# Editing a nanobody against an OST-HTH/LOTUS domain-containing protein

The target is an OST-HTH/LOTUS domain-containing protein from Sphingomonadaceae.

Target sequence: MKKPPTAAVPLIRTALAQLDDLDSWHSLGAVGSRLNVLLSDFDPRTYGCSKLLSLIEKSGAFNVRRDDLRVYIRPKKD

Starting nanobody, numbered sequentially along the chain: QVQLVESGGGSVQAGGSLRLSCVASGDTDSIEAMGWFRQAPGKEREGVAALYIGSGSTYYADSVKGRFTVSLDNAKNTVYLQMNSLKPEDTALYYCAAVLKSDNSELYIDNVDYWGQGTQVTVSA

The two are predicted to dock like this:
Amino acid sequence: MKKPPTAAVPLIRTALAQLDDLDSWHSLGAVGSRLNVLLSDFDPRTYGCSKLLSLIEKSGAFNVRRDDLRVYIRPKKD
Amino acid sequence: QVQLVESGGGSVQAGGSLRLSCVASGDTDSIEAMGWFRQAPGKEREGVAALYIGSGSTYYADSVKGRFTVSLDNAKNTVYLQMNSLKPEDTALYYCAAVLKSDNSELYIDNVDYWGQGTQVTVSA
């Protein structure tokens, strides 16, 4: 049974907090690596996505920036 | 499975030109985008240029716009990088990259499915 993309938000926010600063722009690669540390079987397919960026965008909870073929994310403001 | 083989690197003086080639083999029908990244000693790997095979859309890093052109020869599964007006700061190991079709097929560094082994470009003053 697949979870909705929004169900991943707490885990992704925890990963961002364990990188230097929750509210800073973090590379998607750093976030992905931290997610695997937090949950060794983390997989976007649990949430109906094949890629982490798809999950992040569908969750609606993060801003995405693209620069020189690199992707960064940070939480949207409450 | 996809294999990428770069060629065309070398040494040139500033103002010179080089053309890099990247030949894709294997399951090439699954490729959505191909492109070029580079890494200078002591620096992080950075994006240079990308080409989306279906749409023909291209992207260039600001530092290379107007000097570099990425192009595709579909018949040979080959992507080229024409590098003109080379500068010493273009010195780097240049990597070919490929991204497969999926729910996110954007070519960015953390989404690359296959990398080549790289070809060296050295630009002397």
């Amino acid at each position: 049974m697949k979870k909705p993309p929004t169900a991943a938000v707490p885990l992704i926010r925890t990963a961002l907090a364990q990188l230097d600063d929750l509210d800073s722009w973090h590379s998607l690669g750093a976030v992905g690596s931290r997610l695997n540390v937090l949950l060794s079987d983390f997989d976007p397919r649990t949430y109906g996505c094949s890629k982490l960026l798809s999950l992040i965008e569908k969750s609606g909870a993060f801003n995405v920036r693209r620069d020189d073929l690199r992707v960064y994310i940070r939480p949207k403001k409450d | 499975q996809v294999q990428l083989v770069e060629s065309g690197g070398g040494s040139v003086q500033a103002g010179g030109s080089l053309r890099l080639s990247c030949v894709a083999s294997g399951d090439t029908d699954s490729i959505e985008a191909m492109g070029w990244f580079r890494q200078a000693p002591g620096k992080e790997r950075e994006g240079v240029a990308a080409l989306y095979i279906g749409s023909g859309s291209t992207y260039y890093a600001d530092s290379v716009k107007g000097r570099f052109t990425v192009s595709l020869d579909n018949a040979k599964n080959t992507v080229y990088l024409q590098m003109n007006s080379l500068k010493p700061e273009d010195t780097a190991l240049y990597y070919c990259a490929a991204v497969l079709k999926s729910d996110n097929s954007e070519l960015y560094i953390d989404n690359v499915d296959y990398w080549g082994q790289g070809t060296q470009v050295t630009v002397s003053a």

All structures and binding effects described here are computed predictions rather than measurements.

## Step 1: L107F and D110L

Making L107F and D110L together in the binder's CDR3 loop was predicted to weaken binding, so the starting design stayed. Position 107 only grazed target L69 with either side chain. Binder D110 had rested against target G29, in a helix, and hydrogen-bonded to its backbone. Leucine lay against target L28 and G29 but had no polar group to keep that bond.

The binder's framework also lost its grip: F37 left target L69, while E44 and R45 lost a salt bridge and a backbone hydrogen bond, respectively, to target R70. New polar contacts, from binder K65 to target D68 and from binder N111 to target K51, apparently did not compensate. Neither edit could be blamed alone.

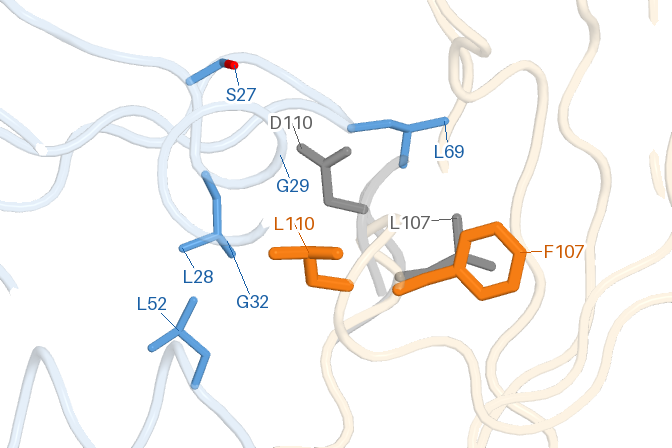
D110L and L107F are shown with target L28, G29 and L69, with old side chains in gray, new ones in orange and target residues in blue. Here and below, any dashes link polar atoms that lie close in one sampled model; the description keeps to bonds found in a majority of the models.

## Step 2: I109P

I109P in CDR3 was expected to hurt binding severely and was dropped. Binder I109 had formed a backbone-to-backbone hydrogen bond with target L69 and leaned on target R70. The variant could not be placed reliably on the target. Proline lacks a backbone NH and restricts the chain's shape, so it probably disrupted this main-chain pairing.

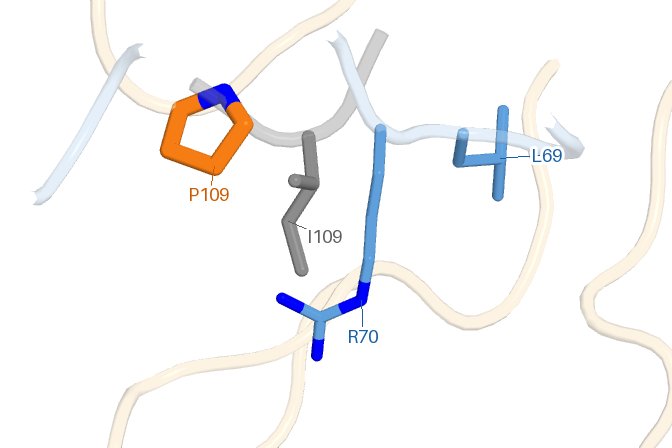
I109P is shown beside target L69 and R70.

## Step 3: D103A and N111H

The CDR3 pair D103A and N111H was predicted to weaken binding greatly, and the starting design remained. Binder D103 had hydrogen-bonded to the backbone of target S50 and K51, and also to the serines S50 and S54, where a loop runs into a helix. Binder N111 had touched and hydrogen-bonded to target K51.

No dependable model of the complex emerged. Alanine could not make the aspartate's side-chain bonds, which offered a likely explanation, although the histidine may have contributed too.

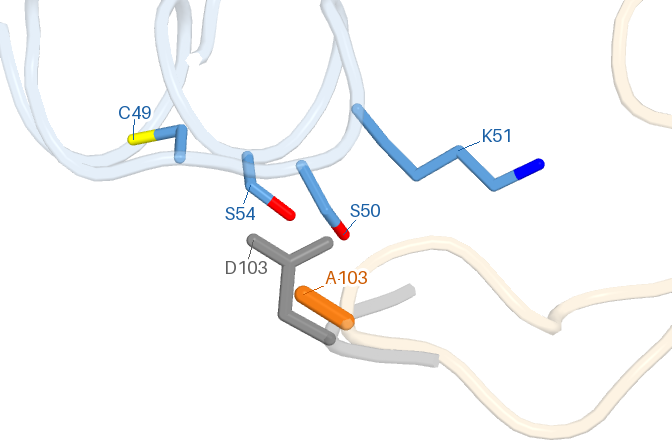
D103A, laid onto the earlier design's pose, is shown with target C49, S50, K51 and S54.

## Step 4: D103N

On its own, D103N was also expected to hurt badly, and it was discarded. The variant had no convincing position on the target. Asparagine is nearly the size of aspartate, but it is neutral and replaces one accepting oxygen with a donating NH2. The backbone NH groups and serine hydroxyls around target S50, K51 and S54 probably suited a charged carboxylate, and matching its shape was not enough.

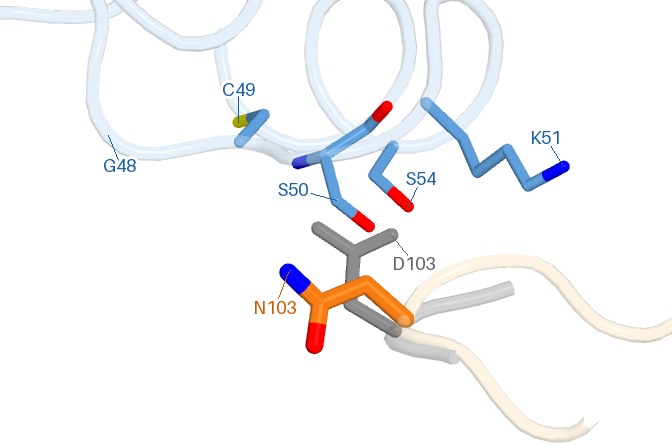
D103N, laid onto the earlier design's pose, is shown with target S50, K51 and S54.

## Step 5: D110F

A large loss of binding was predicted for D110F, which left the starting design in place. The bound arrangement became too uncertain to interpret. Like the leucine in step 1, phenylalanine could not replace the side-chain hydrogen bond from binder D110 to the backbone of target G29. Its rigid ring may also have been hard to fit so close to the helix.

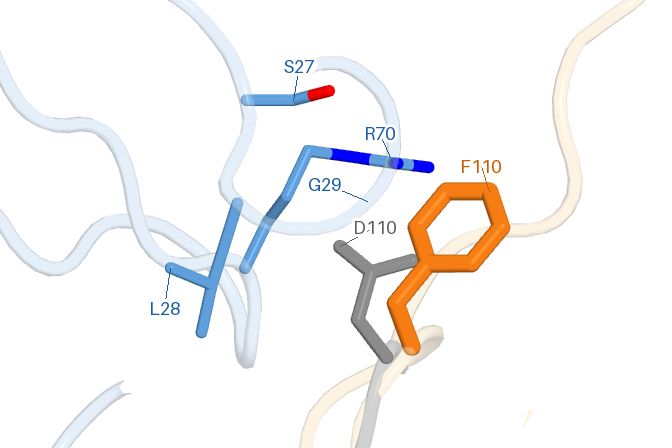
D110F, laid onto the earlier design's pose, is shown with target S27, L28, G29 and R70.

## Step 6: T28I and Y59N

T28I in CDR1 and Y59N in CDR2 were together predicted to strengthen binding, and both were carried forward. Binder position 28 made no lasting contact with the target before or after. Binder Y59 had lain against the target's loop residues D68 and L69, hydrogen-bonding to D68 and its backbone. The shorter asparagine kept only the contact with L69.

Nearby, binder A61 settled against target D68 and binder D62 gained a backbone hydrogen bond to it, while binder E106 stopped packing against target R66. Removing the ring may have let the target loop sit closer to the framework, but this step did not separate the two edits.

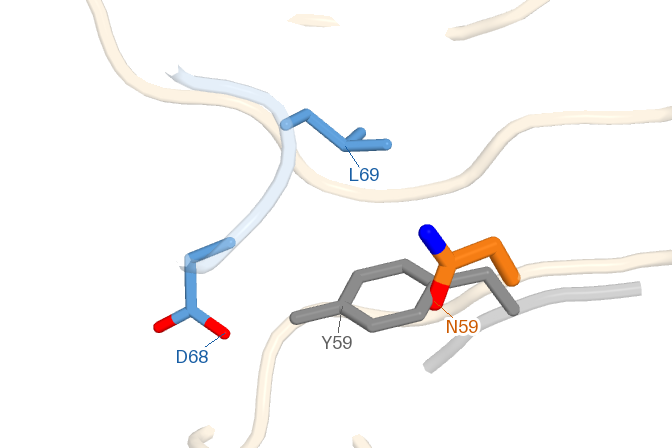
Y59N is shown beside target D68 and L69.

## Step 7: Y108T

Y108T in CDR3 was expected to help binding, and the variant became the best design so far. Binder Y108 had spanned a hydrophobic patch formed by target L28, L53, L69 and V71. Threonine reached only L69 and V71.

Around it, binder E106 packed against target R66 again and binder N104 gained a hydrogen bond to target E57. Binder D103 traded a backbone hydrogen bond with target S54 for close packing, and binder N111 no longer packed against target K51. The smaller side chain plausibly let CDR3 settle more comfortably, even though it covered less of the patch.

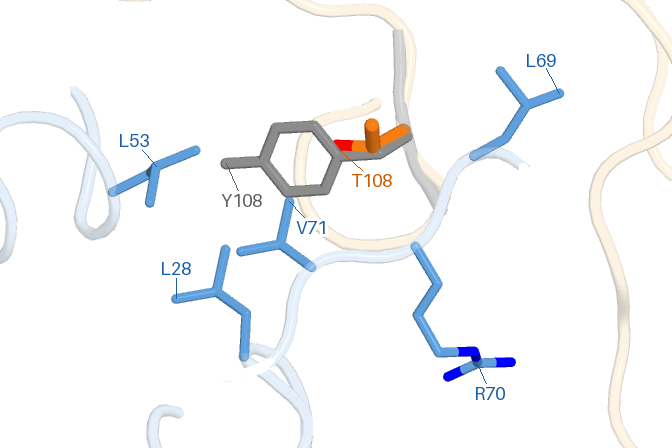
Y108T is shown with target L28, L53, L69, R70 and V71.

## Step 8: D103G

Compared with the best design so far, D103G was predicted to weaken binding sharply and was set aside. Binder D103 had been nestled against target C49, S50 and S54, with its hydrogen bonds to S50, K51 and S54. With glycine, no reliable complex was modelled. The edit removed the carboxylate and added flexibility, presumably depriving the loop of an anchor.

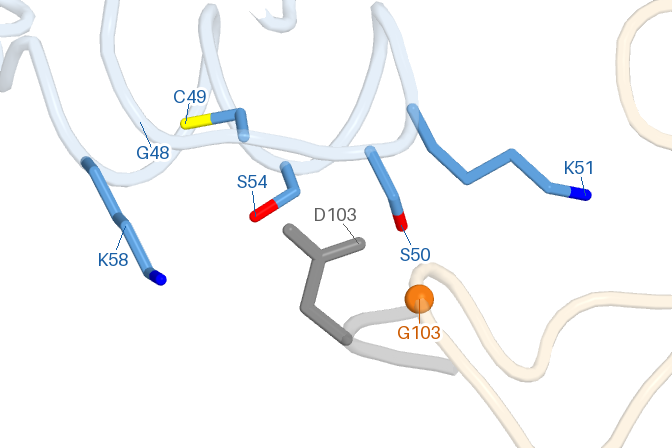
D103G, laid onto the earlier design's pose, is shown with target C49, S50, K51 and S54.

## Step 9: S102T

S102T in CDR3 left predicted binding about the same and was not adopted. Both serine and threonine only brushed target S50 and K51, although binder N111 lost its hydrogen bond to K51. Threonine keeps the hydroxyl and adds just a methyl group, which this position at the rim seemed to tolerate.

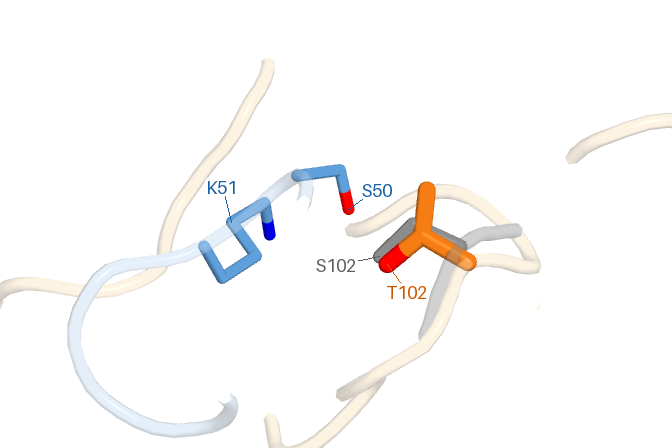
S102T is shown near target S50 and K51.

## Step 10: D103H

D103H was expected to hurt binding greatly, so the aspartate stayed. Again the binder could not be positioned with confidence. Histidine can form hydrogen bonds, but it is bulkier and carries no negative charge. Alongside the other replacements, it suggested that the site at target S50, K51 and S54 needed a compact, anionic acceptor.

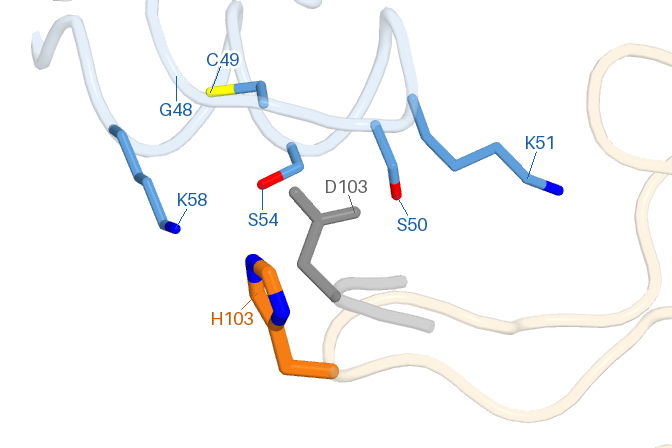
D103H, laid onto the earlier design's pose, is shown with target C49, S50, K51 and S54.

## Step 11: D110K

Binding was predicted to weaken severely with D110K, and the edit was dropped. In the best design so far, binder D110 touched target L28 and G29, hydrogen-bonded to the G29 backbone and formed a salt bridge with target R70. The lysine variant gave no trustworthy pose. Reversing the charge could have caused repulsion from R70. Lysine also shared with leucine and phenylalanine an inability to accept a side-chain hydrogen bond, perhaps their common weakness.

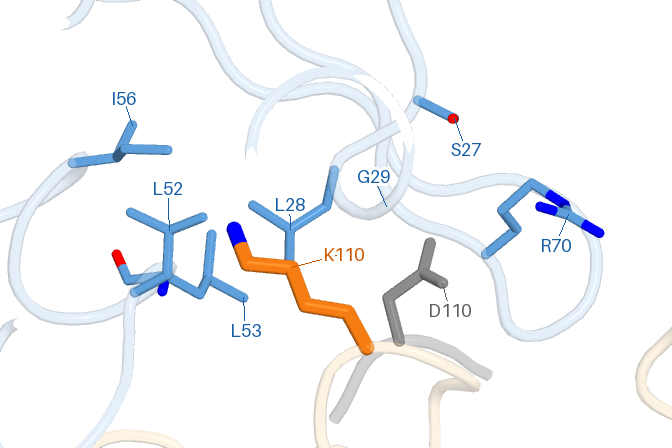
D110K, laid onto the earlier design's pose, is shown with target L28, G29 and R70.

## Step 12: N104L and N111Q

Combining N104L and N111Q in CDR3 was expected to hurt considerably, and neither was kept. Binder N104 had touched target K51 and L53 and hydrogen-bonded to target E57. Leucine lay along L53, S54 and E57, giving up the K51 contact and the bond. Binder Q111 kept a backbone hydrogen bond to target K51 and packed against K51 and L53, but lost the asparagine's side-chain bond.

Binder D103 gained a salt bridge with target K58 yet no longer packed against S50 and S54, and binder N59 left target L69. The larger side chains may have unseated D103, though their separate effects were unknown.

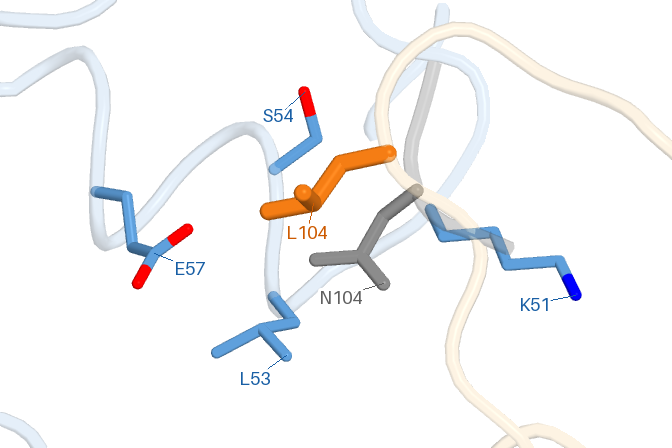
N104L is shown with target K51, L53, S54 and E57.

## Step 13: S102I

S102I was predicted to weaken binding by a wide margin, so serine was retained. Isoleucine lost even the light touch on target S50 and K51. Binder N104 came away from K51, and binder N111 packed against it instead of hydrogen-bonding to it. That bond had also disappeared with the tolerated threonine, so its loss alone was a poor explanation. A larger side chain without a hydroxyl may have disturbed the loop next to D103.

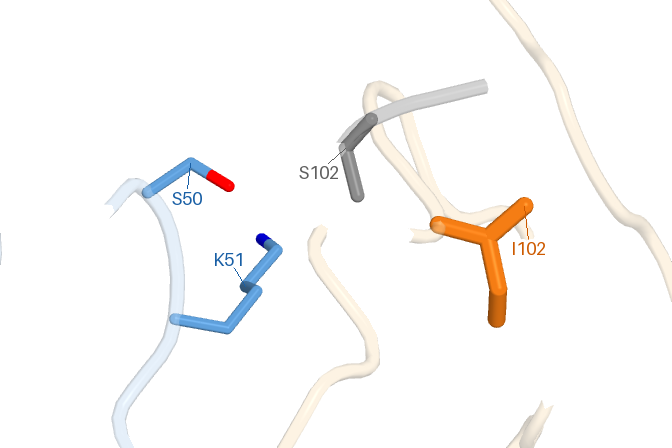
S102I is shown near target S50 and K51.

## Step 14: N59F and T108W

Together, N59F and T108W were expected to hurt binding heavily, and the best design so far was unchanged. Binder F59 only skimmed target L69, against which asparagine had packed. Binder W108 kept target L69 and V71 and added R66 and R70, while binder E106 lost its packing against R66.

Tryptophan may have crowded the glutamate. Neither edit was isolated, but the result agreed with steps 6 and 7, where the favored designs had shed aromatic rings at these positions.

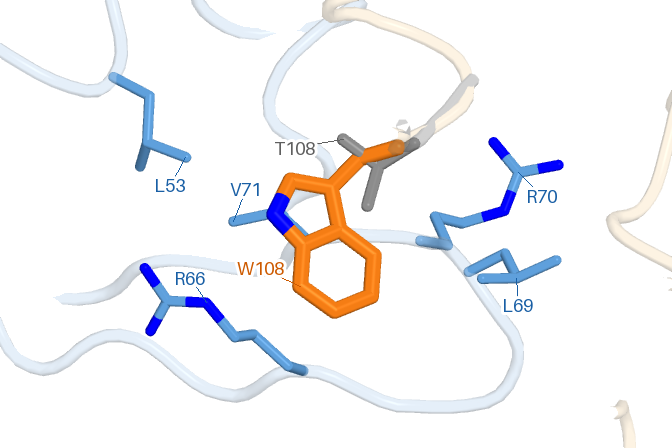
T108W is shown with target L53, R66, L69, R70 and V71.

## Step 15: L107Y

For L107Y, binding was predicted to weaken greatly, and leucine stayed. Binder L107 had made only glancing contact with target L69, yet the variant yielded no credible complex. The contacts did not explain this. An aromatic ring here might have disturbed the shape of CDR3, which would also fit the phenylalanine in step 1.

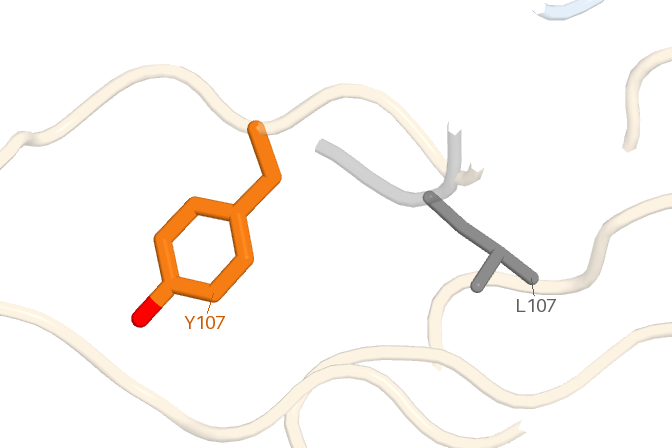
L107Y is shown laid onto the earlier design's pose, with no target residue close enough to be drawn.

## Step 16: I28T

Restoring the binder's original threonine with I28T was expected to make little difference, and isoleucine remained. Neither residue contacted the target consistently. This reversal suggested that the predicted gain in step 6 came mainly from Y59N.

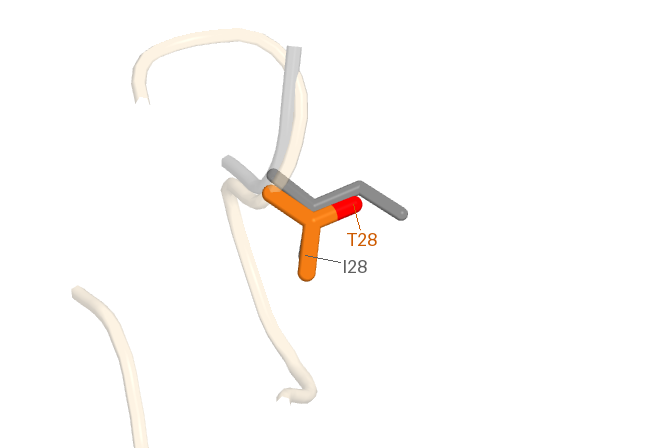
I28T is shown with no target residue close enough to be drawn.

## Step 17: N104D

N104D was predicted to strengthen binding and was kept. Binder D104 still lay against target K51 and L53 but lost the hydrogen bond to target E57. Backbone hydrogen bonds from binder R45 to target R70 and from binder N111 to target K51 also went, as did the contact between binder N59 and target L69. Binder D62 came close to the like-charged target D67.

These changes did not account for the gain. A negative charge near K51 may have been favorable, although D104 formed no salt bridge in the model.

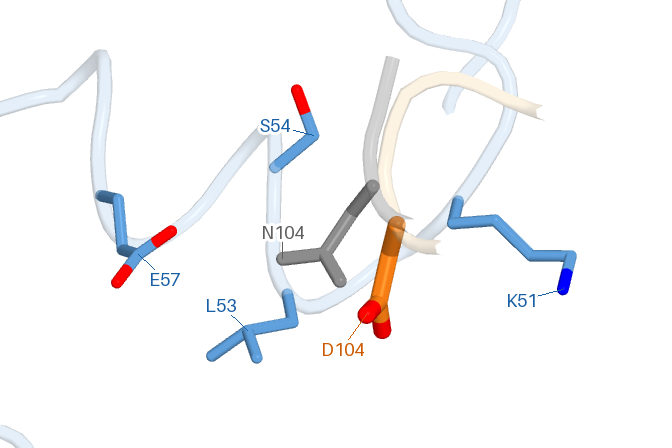
N104D is shown with target K51, L53, S54 and E57.

## The final design

The best design overall carried T28I, Y59N, Y108T and N104D. It was predicted to bind far more strongly than the starting nanobody, with a confidently modelled interface.

Final sequence: QVQLVESGGGSVQAGGSLRLSCVASGDIDSIEAMGWFRQAPGKEREGVAALYIGSGSTNYADSVKGRFTVSLDNAKNTVYLQMNSLKPEDTALYYCAAVLKSDDSELTIDNVDYWGQGTQVTVSA

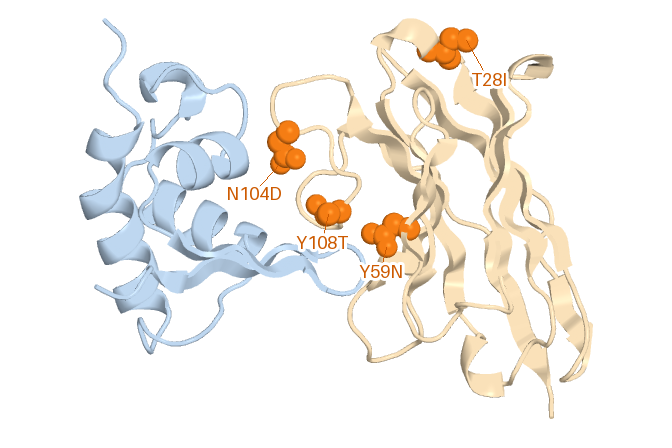
The whole final complex is shown with the target in pale blue, the binder in pale orange and the side chains that differ from the start as orange spheres.

## What this target wants from a binder

The predictions favored an interface carried mainly by CDR3, with aspartate at binder 103 to engage target S50, K51 and S54, and at 110 to meet the backbone of target G29. Binder 109 needed a backbone able to pair with target L69. Target K51 was surrounded by polar and acidic binder residues: D104, N111 and D113. Salt bridges from binder E106 to target R66 and from binder E44 to target R70, and the packing of binder F37 on target L69, were present in the final model but never tested directly.

Modest side chains were favored elsewhere: threonine at binder 108 against target L69 and V71, probably asparagine at 59, and serine or threonine at 102. The predictions argued against replacing D103 or D110, against proline at 109 and isoleucine at 102, and against aromatic rings at 107, 108 and probably 59. On this target, covering more hydrophobic surface appeared to matter less than keeping the polar anchors seated.